# Reshaping a nanobody against a DUF2019 protein

A phenylalanine projects from a helix of the target, a DUF2019 domain-containing protein from Archangiaceae, and the starting nanobody gathers its framework and its CDR2 and CDR3 loops around that ring. All structures and outcomes here are computed, not measured.

Target sequence: MKKARLKELSIEQLIEMTRTASAERWRTINAGKSKDGNRMFDLLVAIRRELRARGLDAQRQLLGLIDDPEPGTRCWAAVSVLEFAPGEGERVLAELAKLPDSLVGFSAEMTLEQWKAGTFKPL

Starting nanobody: EVQLVESGGGLVQAGGSLRLFCAASGFSFIDSLMAWLRQAPGKRREWVALIYSSRKTRYADSVKDRFTISRDNAKNTVSLQMNSLKPEDTAIYFCARGHIFQFGLWGQGTQVTVSS

Predicted structure:
């Protein structure tokens, strides 16, 4: 494995990696590059699990991404904060769900639907 | 190890039918939301059909009543039956797994070309 071990990174580094990968993943998917998109999703999940392992104060740093200019980053942040900041997560997902003809908007709509139904299972 | 592999694409005349298959491996298929999406050249990837672990389905308006998604949990496959095909259905079709409703695992795609 040539990637740095996530346990060795600062919270600030983990948040910046989340910002970058969440934005690039959607661009990569829209460019038709499925393998690269899959790798970026796996990285996002790994970072989220590392932040969870460090505790709630670390996870709360994801709130810094909730207003990011990139819709893919806002979506990932909103989903990630639902368990501890549901008001912020729901607000951003509802805003994203209004995006026409986009997978980010569709993903936000589906996530919000599951969350409101009480059947959402977070990572 | 974890992957989705699409097959069954090809060239078909308008009004014809085609069946796509997606083979899944390396994850709990029976518990997963599965989907078919498509992408025409120069367009963004759009969803086509979803099938939940409960076998409940959803379809995009543009394909409703023409396409049928189904799953075989014993063989870990998802299928898309496409009837009454139109040139507008021409695209690369992708199988995807919905994890937390974030489509995080995609296959490489299979080309469907509908000629007039």
């Amino acid at each position: 494995m040539k990637k740095a071990r996530l346990k060795e990174l600062s919270i600030e580094q983990l948040i910046e990696m989340t910002r970058t990968a969440s934005a690039e993943r959607w661009r990569t998917i829209n460019a038709g590059k499925s393998k690269d998109g899959n790798r970026m999703f796996d990285l996002l999940v790994a970072i989220r699990r590392e932040l969870r392992a460090r505790g709630l104060d670390a996870q709360r740093q994801l709130l810094g991404l909730i207003d990011d200019p990139e819709p893919g980053t806002r979506c990932w942040a909103a989903v990630s904060v639902l368990e501890f900041a549901p008001g912020e997560g729901e607000r951003v997902l509802a805003e994203l769900a209004k995006l026409p003809d986009s997978l980010v908007g569709f993903s936000a709509e589906m996530t919000l639907e599951q969350w409101k139904a009480g059947t959402f299972k977070p990572l | 190890e974890v992957q989705l592999v699409e097959s069954g694409g090809g060239l078909v005349q308008a009004g014809g039918s085609l069946r796509l298959f997606c083979a899944a491996s390396g994850f709990s298929f029976i518990d997963s939301l599965m989907a078919w999406l498509r992408q025409a050249p120069g367009k963004r990837r759009e969803w086509v059909a979803l099938i939940y672990s409960s076998r409940k389905t959803r379809y995009a308006d543009s394909v409703k009543d023409r396409f049928t998604i189904s799953r075989d949990n014993a063989k870990n496959t998802v299928s898309l039956q496409m009837n009454s095909l139109k040139p507008e259905d021409t695209a690369i079709y992708f199988c995807a797994r919905g994890h937390i409703f974030q489509f995080g695992l995609w296959g490489q795609g299979t080309q469907v070309t509908v000629s007039s």

Numbering runs sequentially along each chain, without an antibody scheme. Replacements are always in the binder, and the parent is the best design so far.

## Mutant 1

Problem: Could L50F, F101R and G104H cost the binder some of its grip?

Solution: Yes, the predicted grip loosens greatly. In the parent, L50 rests on target F106, and F101 on target M110 and Q114. The mutant cannot be placed reliably, so its contacts offer no explanation. Putting a charge in place of a packed ring may hurt, as may the added bulk elsewhere.

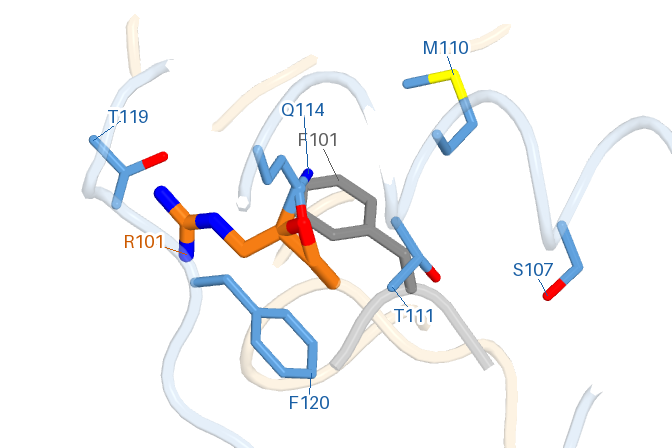
F101R near target M110 and Q114, with the old side chain gray, the new one orange and target residues blue. The close-ups each come from a single predicted structure, whose polar contacts are dashed; only those that persist from model to model count as bonds in the text.

## Mutant 2

Problem: Compare the L50Y, I100K, F101L mutant with the parent: which binds more tightly?

Solution: The parent, by a wide predicted margin. Y50 adds a hydrogen bond to target E113, but K100 loses isoleucine's contact with target F120, which the binder's L101 now reaches. Binder Q102 also loses its hydrogen bonds to target R25 and S107. Lysine may suit its nonpolar surroundings poorly.

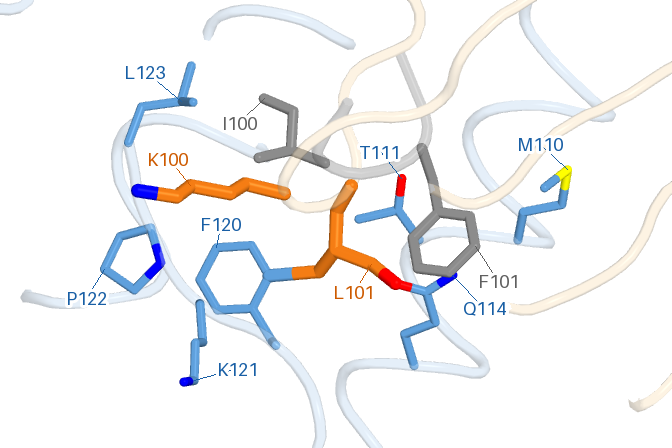
F101L and I100K with target T111, Q114, F120 and L123.

## Mutant 3

Problem: After R58L, Q102L and L105S, does the binder attach better?

Solution: No, it is predicted to attach less well. L58 still touches target M110 but cannot form arginine's salt bridge with target E113. L102 gives up glutamine's hydrogen bonds to target R25 and S107, though its backbone bonds to the former. Binder position 105 stays peripheral, so the lost polar pairings are a plausible cause.

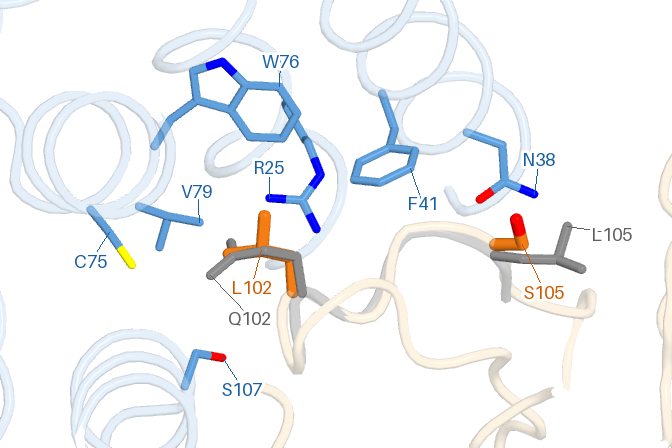
Q102L and L105S with target R25, N38, W76 and S107.

## Mutant 4

Problem: Could I100F, F101T and G104P weaken the binder's hold?

Solution: Yes, the modelled hold weakens. The binder shifts, and its residue 100 leaves target F120 and L123 for target L103, F106 and S107. T101 hydrogen-bonds to target S107 and P104 meets target F41, but framework packing against target I29 and L103 is lost. Proline's restricted backbone may contribute to the rearrangement.

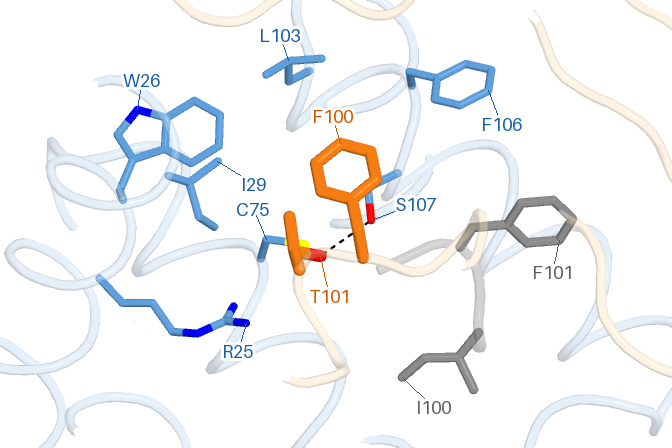
I100F and F101T near target R25, F106 and S107, with the old binder laid onto the new pose.

## Mutant 5

Problem: Which binds more tightly, the L50W, I100V, G104R mutant or the parent?

Solution: The parent is predicted to, by far. W50 adds contact with target M110, and R104 forms a salt bridge with target D42. However, the pose moves, and V100 loses the packing that isoleucine has on target F120 and L123. The larger side chains may gain their contacts by displacing the loop.

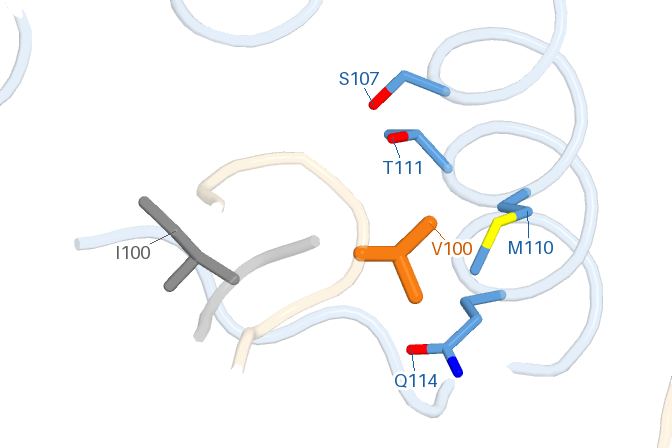
I100V near target T111 and Q114, with the old binder laid onto the new pose.

## Mutant 6

Problem: Can you say whether R58K and G104S improve attachment?

Solution: They do not, as predicted attachment weakens. K58 keeps the salt bridge with target E113 but loses packing on target M110. S104 settles against target F41, which glycine only grazes, while binder Q102 loses its hydrogen bond to target S107. Conserving a charge evidently need not conserve the surrounding contacts.

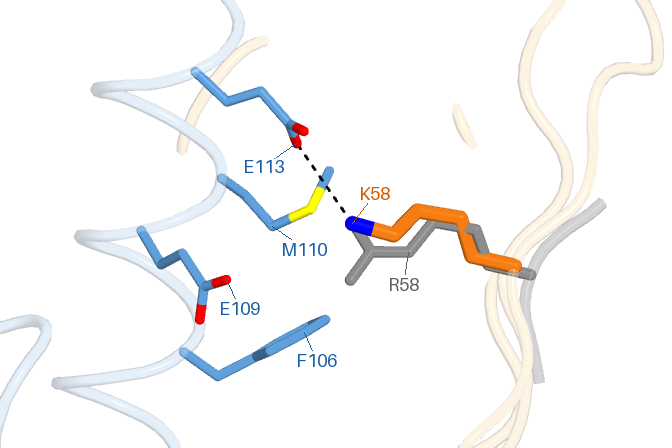
R58K with target F106, E109, M110 and E113.

## Mutant 7

Problem: Could R58N, I100Y and F103W loosen the grip?

Solution: Yes, the computed grip loosens. The shorter N58 reaches neither target M110 nor target E113. Y100 stays on target F120, and W103 gains a hydrogen bond to target S107 but leaves target F106. Binder Q102 switches its hydrogen bond from target R25 to target R48. The new bonds apparently fail to repay the losses.

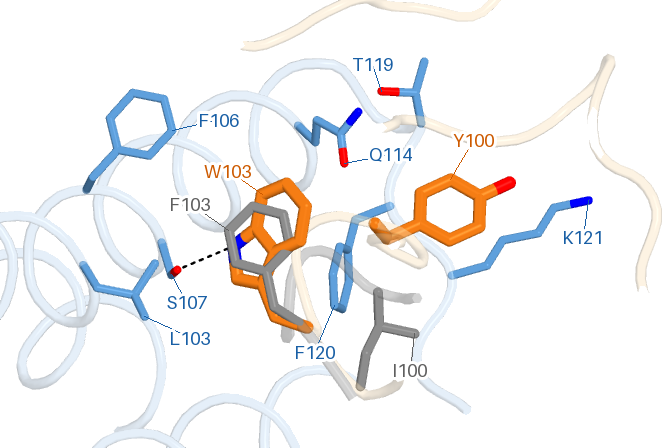
I100Y and F103W with target F106, S107, F120 and K121.

## Mutant 8

Problem: Compare the H99T, G104S mutant with the parent: which holds more tightly?

Solution: The mutant is predicted to, and it becomes the parent. T99 largely withdraws from target L123, where histidine packs, and S104 rests on target F41. Binder R45 and Y52 gain hydrogen bonds to target S34 and E113 respectively, although binder R58 loses its salt bridge.

The loop also rearranges. Binder F101 leaves target M110 for a largely nonpolar pocket formed by target F41, R48, W76, V79 and L123. Better burial of that ring may explain the gain. Since G104S also appears in the unsuccessful mutant 6, serine cannot take the credit alone.

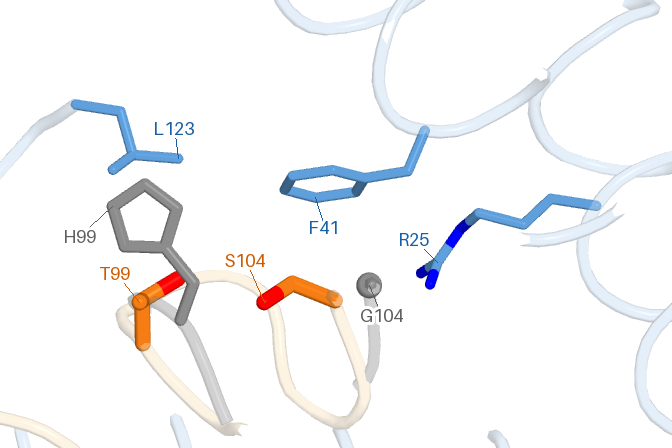
G104S and H99T with target R25, F41 and L123.

## Mutant 9

Problem: After I100M and Q102S, does the binder attach better than its new parent?

Solution: No, it is expected to attach less well. M100 keeps most of isoleucine's contacts but loses target V79. S102 hydrogen-bonds to target R25 and S107, whereas glutamine bonds to target T111 and Q114, and binder F103 loses contact with target W26. The exchange of partners may seat the loop less snugly.

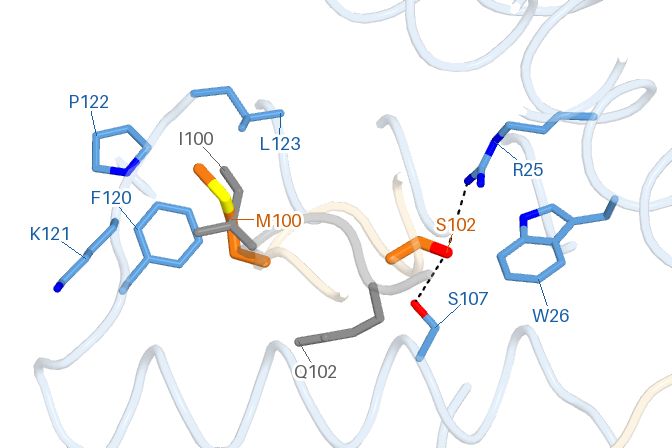
I100M and Q102S with target R25, W26, S107 and F120.

## Mutant 10

Problem: Could L50F, F101Y and S104A cost the binder some grip?

Solution: Yes, the predicted loss is large. F50 and A104 keep their predecessors' partners, but Y101 retains only target W76 and V79, losing target F41, R48 and L123. A buried hydroxyl needs a hydrogen-bond partner, so tyrosine may fit this pocket poorly, though it is not tested alone.

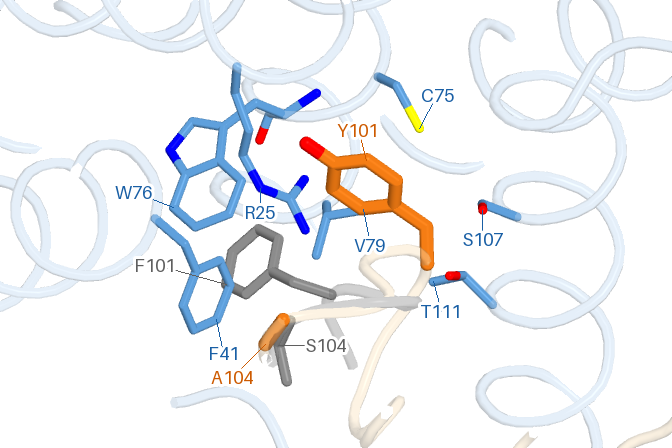
F101Y and S104A with target F41, W76 and V79.

## Mutant 11

Problem: Set the R55G, G98L, Q102G mutant beside the parent: which binds more tightly?

Solution: The mutant does in the prediction, and all three replacements carry forward. L98 lies against target M110, where glycine offers no lasting contact. G102 surrenders glutamine's hydrogen bonds, but the backbone of binder T99 now bonds to target Q114, and binder I100 packs against target T111. Binder position 55 stays clear of the target.

Leucine is a good nonpolar match for methionine, and glycine may give the loop room to settle, but their contributions cannot be separated.

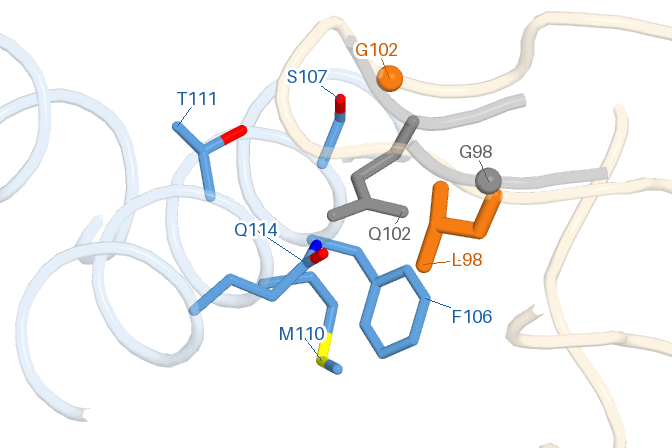
Q102G and G98L with target S107, M110, T111 and Q114.

## Mutant 12

Problem: Do I100L, F101I and F103L make the binder attach better?

Solution: No, modelled attachment is far weaker. L100 loses contact with target W115, and I101 with target R48. The binder's new L103 keeps target W26 and F106 but no longer meets the target's own L103. Much of the interface survives, so the size of the drop may reflect how poorly branched side chains fill spaces suited to flat rings.

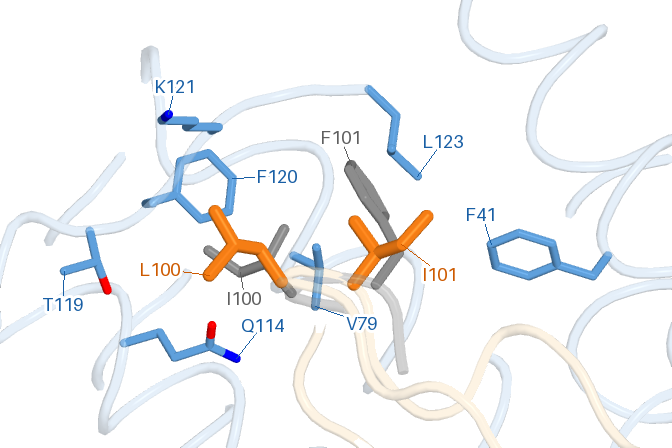
F101I and I100L with target F41, V79, F120 and L123.

## Mutant 13

Problem: Could I100L and L105R weaken the hold?

Solution: No, the predicted hold stays about the same, and the parent is kept. L100 retains target T111 and F120 but loses target Q114 and W115. R105 packs against target N38, which leucine only brushes, and forms a salt bridge with target D42. Both replacements may be harmless, or a gain may cancel a loss.

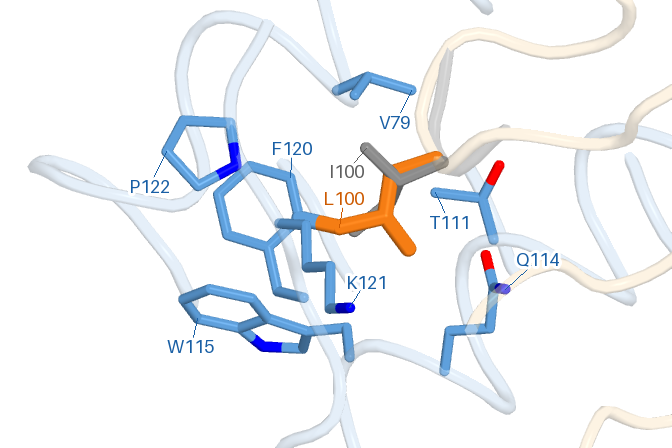
I100L with target T111, Q114, W115 and F120.

## Mutant 14

Problem: Compare the R58K, F103P mutant with the parent: which binds more tightly?

Solution: The parent is predicted to. Binder residue 58 moves its salt bridge from target E109 to target E113, and binder Y52 loses its hydrogen bond to that glutamate. P103 preserves the backbone bond to target R25 but leaves target L103 and F106, probably because proline lacks phenylalanine's reach.

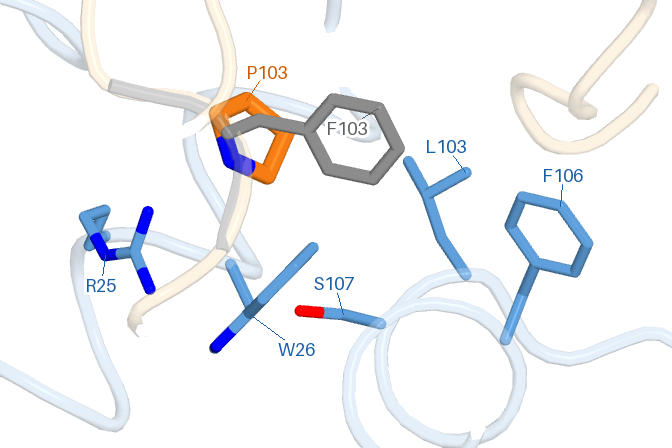
F103P with target R25, W26, L103 and F106.

## Mutant 15

Problem: Can you say whether the binder attaches better after L33V and F103Y?

Solution: It is predicted to attach less well. V33 loses leucine's faint contact with target M110 and Q114. Y103 keeps the backbone bond to target R25 and touches target L103, but leaves target W26 and F106. The added hydroxyl may push the ring away from those aromatic neighbours.

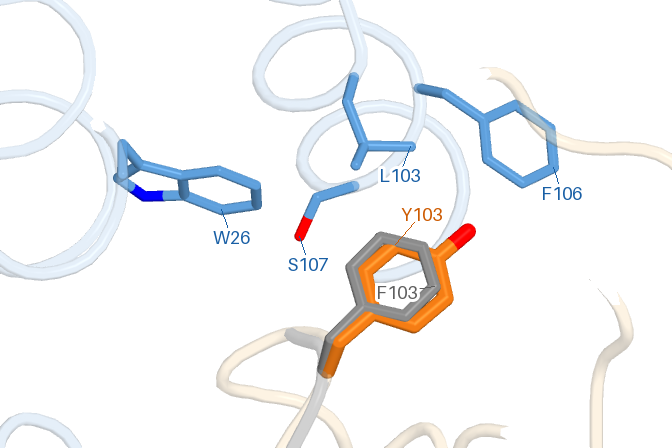
F103Y with target W26, L103, F106 and S107.

## Mutant 16

Problem: Could L98A, T99D and I100V loosen the grip?

Solution: Yes, the computed grip loosens. A98 scarcely reaches target M110, and D99 loses the backbone bond to target Q114 without finding a salt bridge. V100 keeps target F120 but leaves target Q114 and W115. Reduced nonpolar cover and an unpaired charge could both contribute.

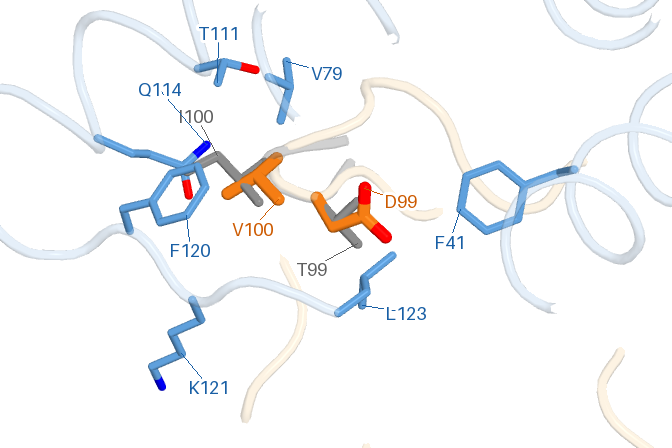
I100V and T99D with target V79, T111, Q114 and F120.

## Mutant 17

Problem: Which binds more tightly, the I100V, G102E, L105I mutant or the parent?

Solution: The parent, by a large predicted margin. E102 forms a salt bridge with target R48 but lies among the nonpolar target residues F41, V79 and F120. I105 packs against target N38, while V100 loses the backbone bond to target T111 and binder L98 leaves target M110. Burying glutamate may cost more than its salt bridge returns.

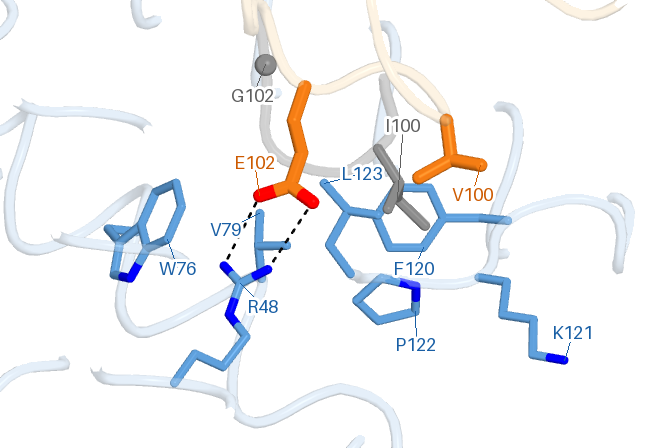
I100V and G102E with target R48, V79 and F120.

## The resulting design

Mutant 11 is the best design overall, with far better predicted binding than the start. It carries R55G, G98L, H99T, Q102G and G104S.

Final sequence: EVQLVESGGGLVQAGGSLRLFCAASGFSFIDSLMAWLRQAPGKRREWVALIYSSGKTRYADSVKDRFTISRDNAKNTVSLQMNSLKPEDTAIYFCARLTIFGFSLWGQGTQVTVSS

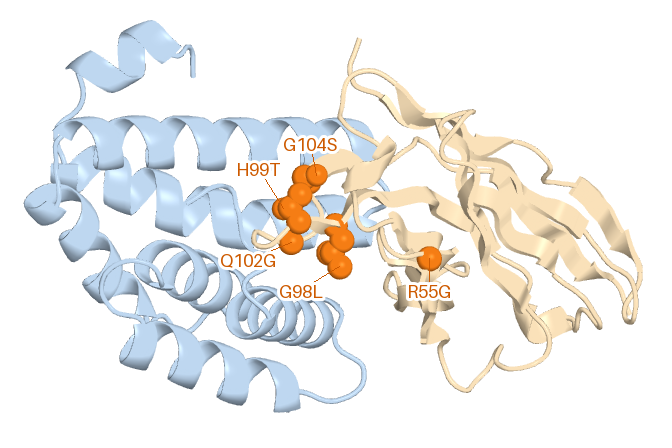
The final complex, with the target pale blue, the binder pale orange and side chains that differ from the start as orange spheres.

## What this target wants

The predictions favor phenylalanine at binder positions 101 and 103, the first in the pocket around target F41, W76 and V79, the second against target W26, L103 and F106. They also favor aliphatic side chains at binder positions 98 and 100, with leucine on target M110 and isoleucine against target W115 and F120. Small residues lie between these anchors, as in binder T99, G102 and S104.

Around that loop, binder Y52 and R58 supply polar partners for target E113 and E109. Framework residues L37, W47 and W106 cover target L103, F106 and I29, while binder Q39 and R45 hydrogen-bond to the target's backbone.

The predictions disfavor mutants with tyrosine or nonaromatic residues at binder positions 101 and 103, aromatic rings at 50, acids at 99 or 102, or a substitute for arginine at 58. These replacements all come in combinations, so each preference is an inference. Overall, the predictions favor keeping the loop well packed over adding a salt bridge that disturbs it.